# Side-chain swaps in a minibinder against a cyanobacterial acyltransferase

A tyrosine sits in a loop of the target, a putative acyltransferase from Cyanobacteriota, offering both an aromatic ring and a hydrogen-bonding hydroxyl. The site around it was the setting for a series of variants of an 85-residue minibinder. All structures and binding effects described here were computed, and none was measured.

Target sequence: MPDVIIRIAQIPTEFPAIAAIRKTVFQEEQAVDPLLEFDGKDETSDHLIAYLNHQAVGTARIRYLDQQTAKIERLAVLSVARGQGIGRKMMEKALEVVASYNISEVIIHAQVYIKPLYQTLEFIEVGDIFIEAGIPHIEMRKKLK

Starting binder sequence: MVTEEDMRRALRLPEEEAKAFFARDAIMLERMIIQIEPFGPIPDPELRELLEEVKRDARALLRVAVRHGKLSESMERRLRSALGL

In the starting model, that tyrosine, Tyr113, touched the binder's Met1, Met28 and Met32. The binder's second helix supplied most of the interface, covering target Ile114 and setting Phe39 among the target's Leu75, Met91 and Leu117. Nearby, the binder's backbone hydrogen-bonded to the target's backbone from Gly83 to Gly87. Each design below made one swap in the incumbent, the best binder up to that point, and was compared with it.

## Arginine in place of Gln35

Arginine in place of Gln35 was predicted to be strongly deleterious. The glutamine, on the second helix, had rested against target Ile114, whereas the arginine design could not be placed reliably on the target. A longer, positively charged side chain may have been hard to accommodate there. The starting design remained the incumbent.

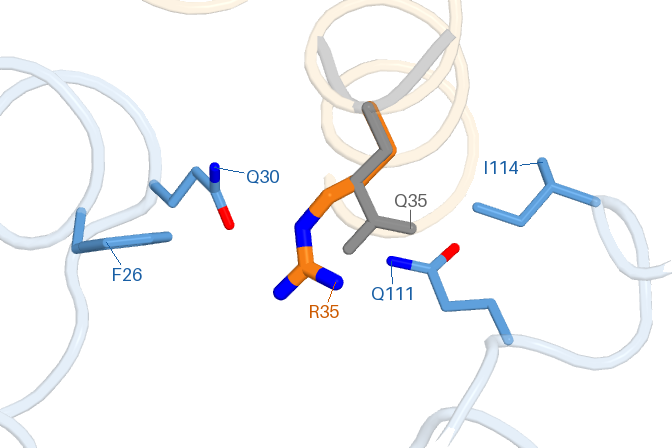
Arginine (orange) in place of Gln35 (gray), with the target's Phe26, Gln30, Gln111 and Ile114 in blue. Dashes in these pictures mark polar contacts in a single prediction; only those that persist from model to model count as bonds in the text.

## Serine in place of Pro38

Serine in place of Pro38 brought a large predicted gain and was carried forward. Near the end of the second helix, proline had touched target Val77 and Arg82 and made backbone hydrogen bonds to Ile86 and Gly87. Serine kept only the Val77 contact and the Gly87 bond, but binder Gln35 gained a hydrogen bond to target Tyr118. Proline's ring constrains the backbone, so removing it may have let the helix settle more comfortably.

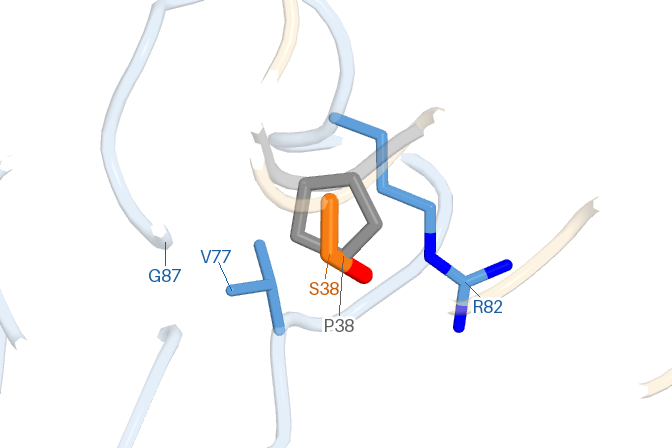
Serine in place of Pro38, beside the target's Val77, Arg82 and Gly87.

## Alanine in place of Met28

With alanine in place of Met28, the modelled interface improved, and this design became the incumbent. The methionine had reached from the second helix to target Tyr113 and Ile135; alanine touched only Ile135. Tyr113 instead met binder Leu50 and hydrogen-bonded to binder Glu53, while binder Arg24 reached target Gly134. The smaller side chain plausibly let the third helix approach, outweighing the contacts lost by binder Arg31 with Ile135 and by binder Arg78 with target Gln30.

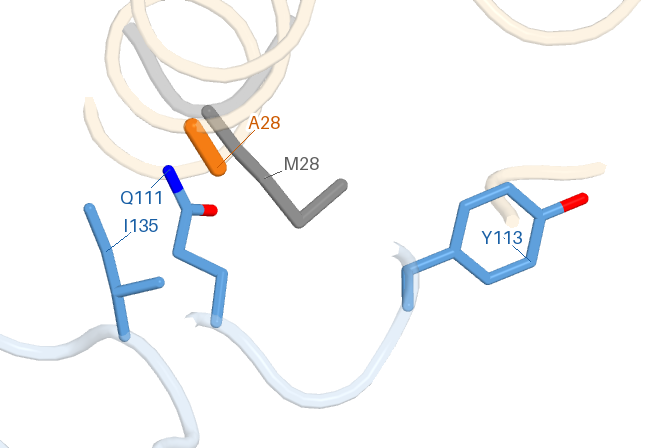
Alanine in place of Met28, with target residues Gln111, Tyr113 and Ile135.

## Arginine in place of Ser81

Arginine in place of Ser81 was predicted to be neutral and was not kept. The serine, on the fourth helix, had no lasting contact with the target, and arginine only grazed target Glu29. Binder Arg78 regained target Gln30 and binder Leu50 reached target Ile114, yet these additions brought no evident benefit.

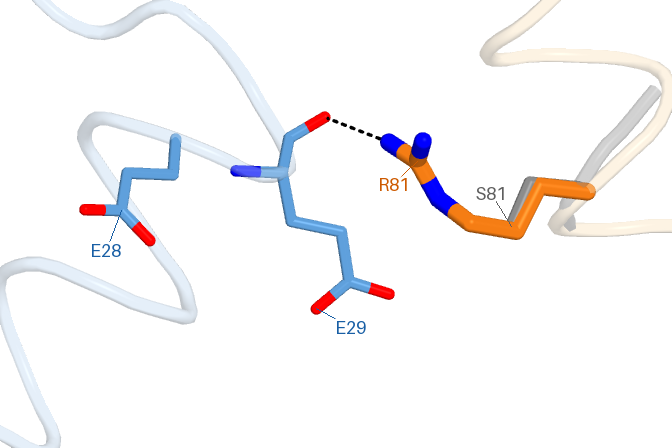
Arginine in place of Ser81, near the target's Glu28 and Glu29.

## Valine in place of Glu30

Valine in place of Glu30 came out ahead in the prediction and joined Ser38 and Ala28 in the incumbent. Both side chains, on the second helix, merely brushed target Glu29 and Gln30. Elsewhere, binder Leu50 gained target Ile114, while binder Arg78 moved its hydrogen bond from the backbone of target Glu29 to that of Glu28 and touched Ala31. Removing a negative charge near an acidic stretch of the target may have helped, though the direct contacts did not settle the cause.

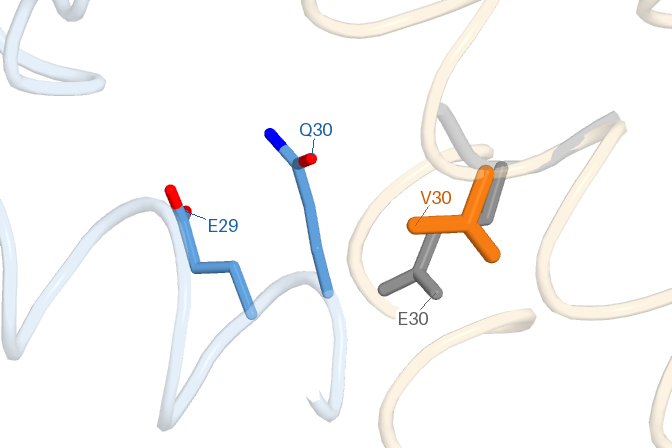
Valine in place of binder Glu30, alongside the target's Glu29 and Gln30.

## Glutamate in place of Gln35

Glutamate in place of Gln35 left the prediction essentially unchanged, so glutamine stayed. Both residues lay against target Ile114 and Tyr118 and hydrogen-bonded to the latter. They are nearly the same shape, and either can accept a hydrogen bond from a tyrosine hydroxyl, which may explain why glutamate was tolerated where arginine had not been.

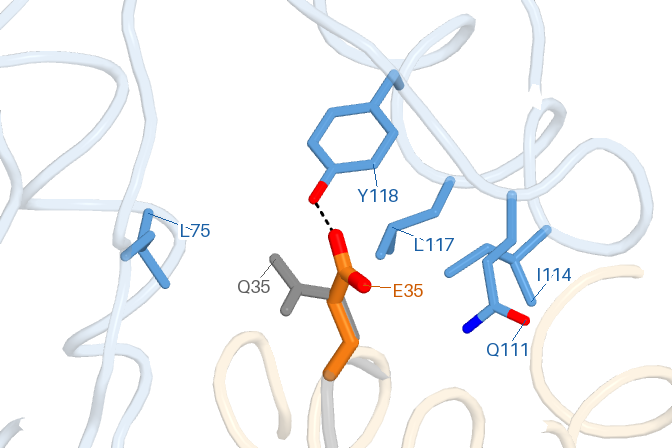
Glutamate in place of Gln35, among the target's Leu75, Gln111, Ile114, Leu117 and Tyr118.

## Phenylalanine in place of Gly40

Phenylalanine in place of Gly40 produced neither a predicted gain nor a loss, and the incumbent stood. This position, in the loop after the second helix, hydrogen-bonded to target Gln84 and Gly85 before and after the swap. Those bonds ran from backbone to backbone, so the ring apparently had little to add.

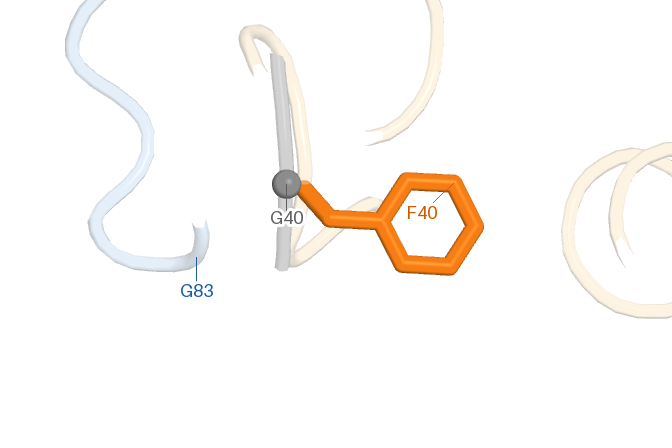
Phenylalanine in place of Gly40, next to target Gly83.

## Aspartate in place of Glu37

The modelled interface deteriorated sharply with aspartate in place of Glu37. This second-helix residue kept its backbone bond to target Gly83 and gained contact with Arg82. Farther away, some contacts formed, but the binder's Arg24, Gln35 and Leu50 lost their packing against target Gly134, Tyr118 and Tyr113, respectively. Aspartate is shorter and less suited to helices than glutamate, so it may have disturbed how the helix sat despite carrying the same charge.

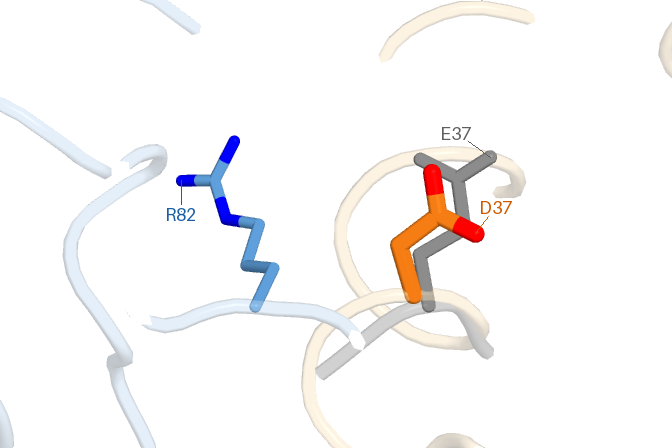
Aspartate in place of Glu37, shown with target Arg82.

## Leucine in place of Arg31

The design with leucine in place of Arg31 was predicted to bind more weakly. From the second helix, arginine had lain against target Gln30 and hydrogen-bonded to its backbone. Leucine touched target Val25 and Phe26 instead, and binder Ile34 lost target Glu29 and Gln30. The new hydrophobic contacts apparently did not make up for releasing this polar edge.

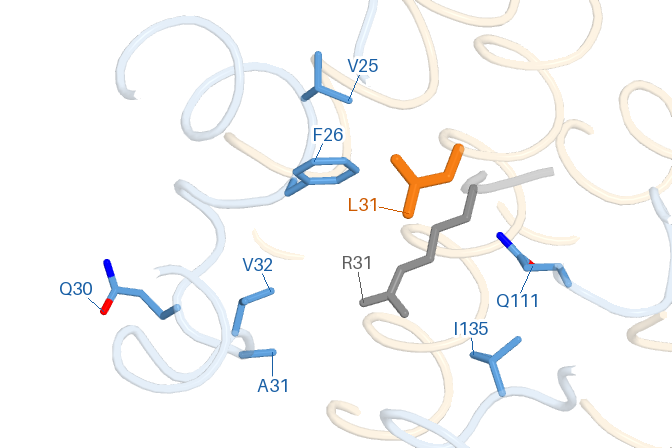
Leucine in place of Arg31, with target residues including Val25, Phe26, Gln30 and Ile135.

## Methionine in place of Gly40

Methionine in place of Gly40 came out level in the prediction and was not adopted. The backbone bonds to target Gln84 and Gly85 persisted, and the flexible side chain found no steady partner. As with phenylalanine, the main chain seemed to do the work.

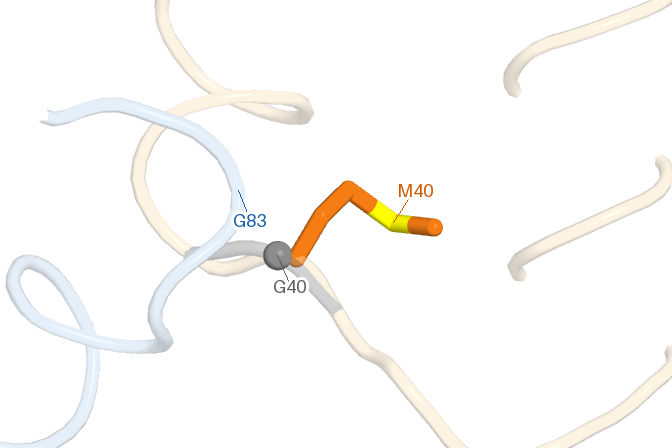
Methionine in place of Gly40, beside target Gly83.

## Glutamate in place of Asp6

Glutamate in place of Asp6 had no appreciable predicted effect, leaving the incumbent as it was. Neither residue engaged the target from this spot on the first helix. Binder Ile27 picked up a contact with target Ala31, but a swap that preserves charge away from the interface would be expected to matter little.

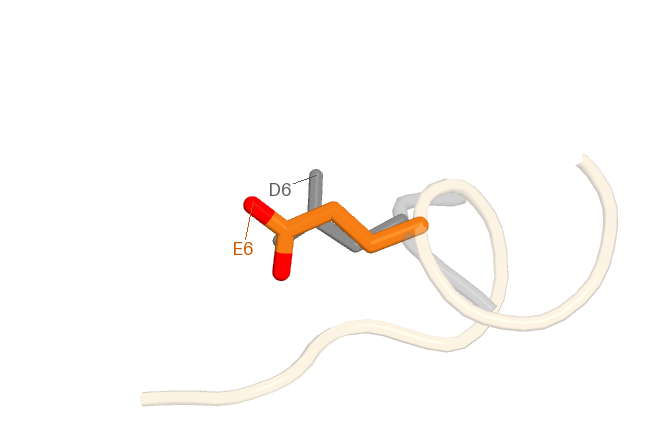
Glutamate in place of Asp6, with no target residue near enough to draw.

## Serine in place of Gly40

Serine in place of Gly40 was predicted to be neutral, and glycine remained. Once again the backbone bonds to target Gln84 and Gly85 survived. Aromatic, flexible and small polar side chains had now fared alike, suggesting that this loop did not depend on glycine's unusual conformational freedom.

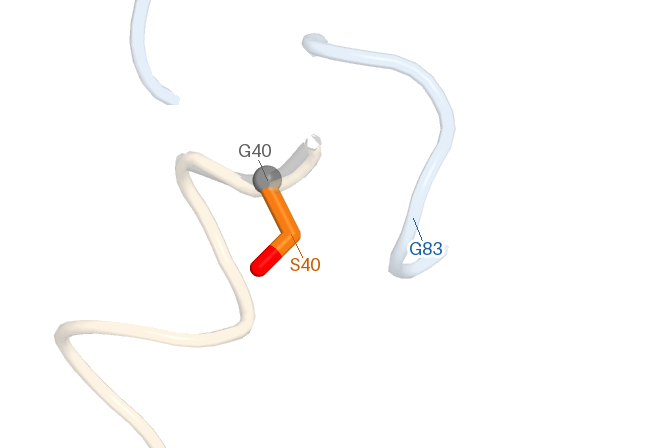
Serine in place of Gly40, near target Gly83.

## Lysine in place of Arg78

With lysine in place of Arg78, the modelled interface held steady, and the swap was not carried forward. From the fourth helix, lysine reproduced arginine's hydrogen bond to the backbone of target Glu28 and its contacts with Glu29 and Ala31. Either long, positively charged donor seemed to suit this acidic region.

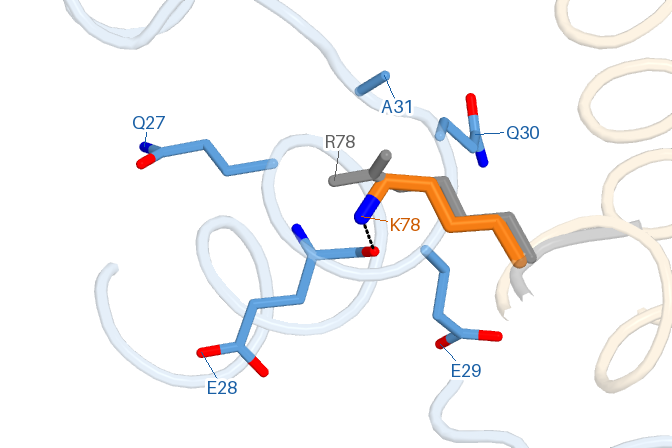
Lysine in place of Arg78, with the target stretch from Gln27 to Ala31.

## Asparagine in place of Ile36

Asparagine in place of Ile36 caused a large predicted loss. The isoleucine, on the second helix, had pressed against target Ile114, and with asparagine no dependable bound arrangement emerged. A polar amide probably made a poor partner for that hydrocarbon side chain, which offers nothing to replace hydrogen bonds to water.

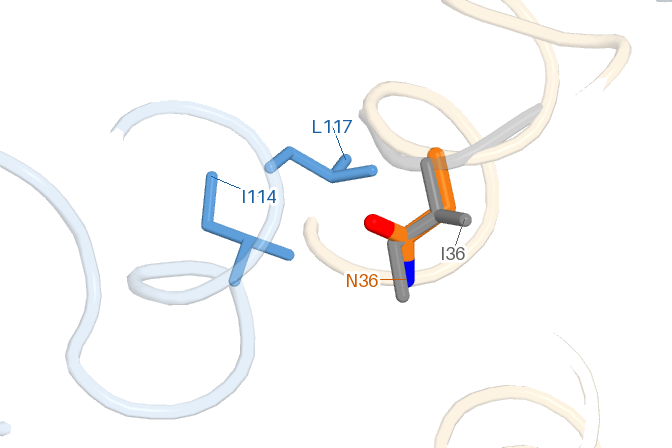
Asparagine in place of Ile36, with the target's Ile114 and Leu117.

## Aspartate in place of Phe39

Aspartate in place of Phe39 came out far behind in the prediction. At the end of the second helix, the ring had nestled among target Leu75, Gly87, Arg88, Met91, Leu117 and Tyr118. The aspartate design's position on the target was uncertain. The swap likely left a largely hydrophobic pocket unfilled while introducing a charge that was costly to bury.

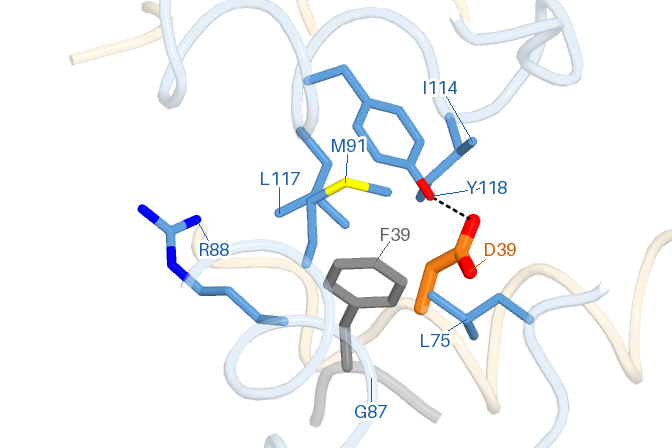
Aspartate in place of Phe39, amid target residues including Leu75, Met91, Leu117 and Tyr118.

## Valine in place of Ile27

The design with valine in place of Ile27 was predicted to bind about as tightly as the incumbent, which was retained. Both residues only skimmed target Gln30, Ala31 and Ile135 from the second helix, so trimming one carbon presumably sacrificed little. Binder Leu47 lost contact with target Thr120 at no apparent cost.

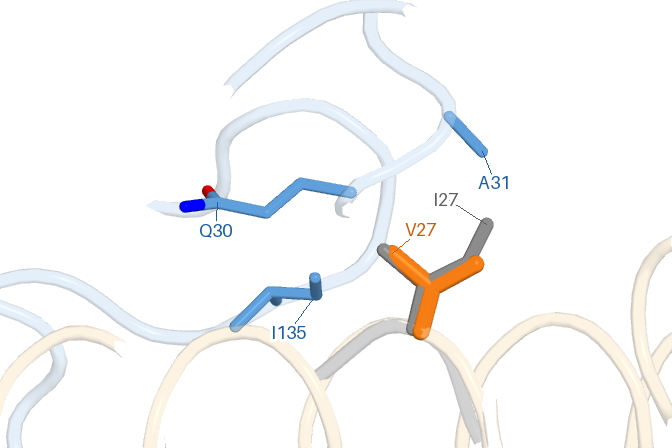
Valine in place of Ile27, near the target's Gln30, Ala31 and Ile135.

## Glutamate in place of Phe39

Glutamate in place of Phe39 was predicted to be severely deleterious. Where phenylalanine had occupied the pocket lined by target Leu75, Met91 and Leu117, glutamate yielded no trustworthy model of the complex. Its extra reach over aspartate did not help, even with target Arg88 nearby, which suggested that the pocket called for nonpolar bulk.

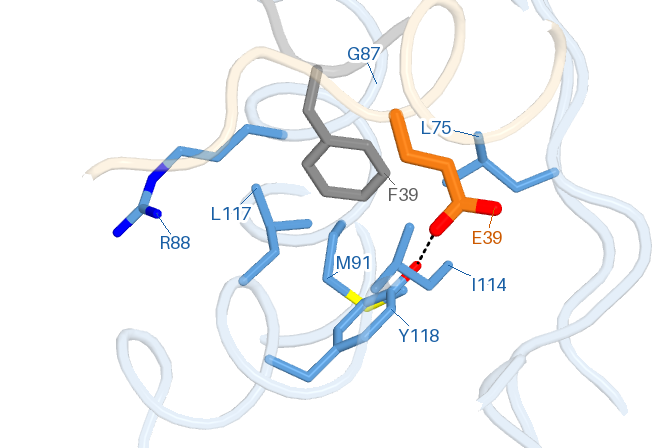
Glutamate in place of Phe39, with target residues including Leu75, Arg88, Met91 and Leu117.

## Arginine in place of Met32

A predicted loss followed the swap of arginine in place of Met32. Like methionine, arginine reached from the second helix to target Tyr113 and Ile114. Although some contacts formed elsewhere, binder Gln35 lost both its packing and its hydrogen bond with target Tyr118, and binder Arg24 left target Gly134. Fitting a bulky charged tip onto this hydrophobic patch may have displaced its neighbours.

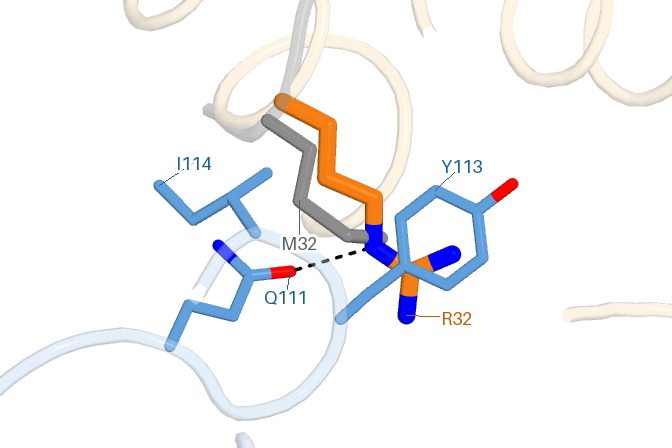
Arginine in place of Met32, beside the target's Gln111, Tyr113 and Ile114.

## Leucine in place of Arg24

With leucine in place of Arg24, the binder was predicted to bind much more weakly. Arginine, on the second helix, had rested on target Gly134, but leucine made no sustained contact. The binder shifted on the target, separating its Met1 from Tyr113 and its Met32 from Ile114, and breaking the bond from its Gln35 to Tyr118. The long arginine may have helped set the binder's orientation, although its modest contact did not fully explain so large an effect.

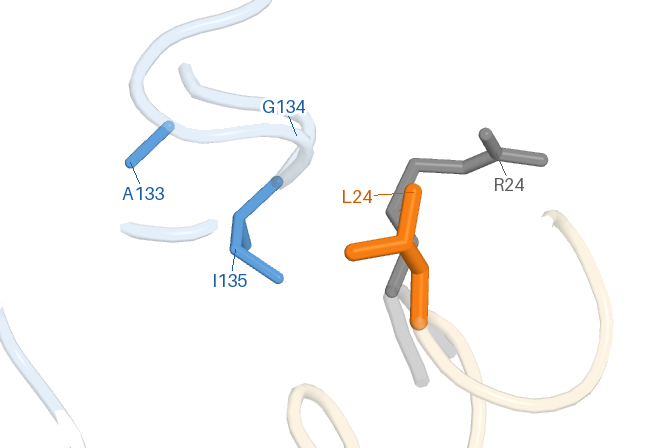
Leucine in place of Arg24, with the target's Ala133, Gly134 and Ile135.

## The final design and what the target wants

The best design overall carried serine in place of Pro38, alanine in place of Met28 and valine in place of Glu30. It came out far ahead of the start in the prediction, and its interface was modelled with confidence.

Final binder sequence: MVTEEDMRRALRLPEEEAKAFFARDAIALVRMIIQIESFGPIPDPELRELLEEVKRDARALLRVAVRHGKLSESMERRLRSALGL

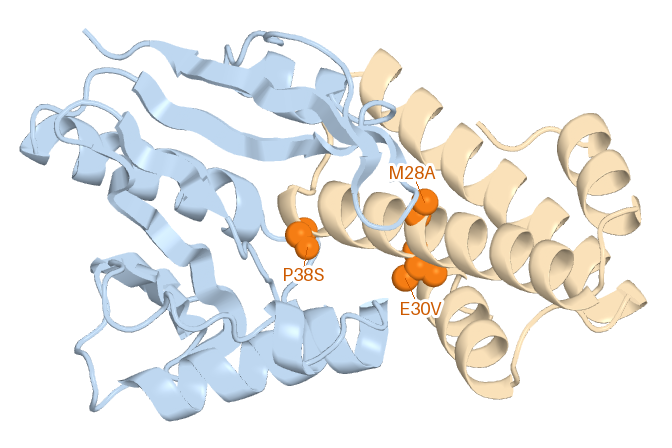
The whole final complex, with the target in pale blue, the binder in pale orange and the side chains that differ from the start as orange spheres.

The predictions favored a second helix with a hydrophobic centre: Phe39 in the pocket around target Leu75, Met91 and Leu117, Ile36 on target Ile114, and Met32 across target Tyr113 and Ile114. Beside these, binder position 35 suited glutamine or glutamate, hydrogen-bonded to target Tyr118. Serine was preferred to proline at 38, and a small alanine at 28 was accompanied by third-helix contacts with Tyr113.

Around that centre, the models favored arginine at binder positions 24 and 31, glutamate over aspartate at 37, and valine over glutamate at 30. Position 78 accepted arginine or lysine, position 40 bonded through its backbone with every side chain tried, and the swaps at 6, 27 and 81 made little difference. The predictions argued against an acid at 39, a polar amide at 36, arginine at 32 or 35, and leucine at 24 or 31.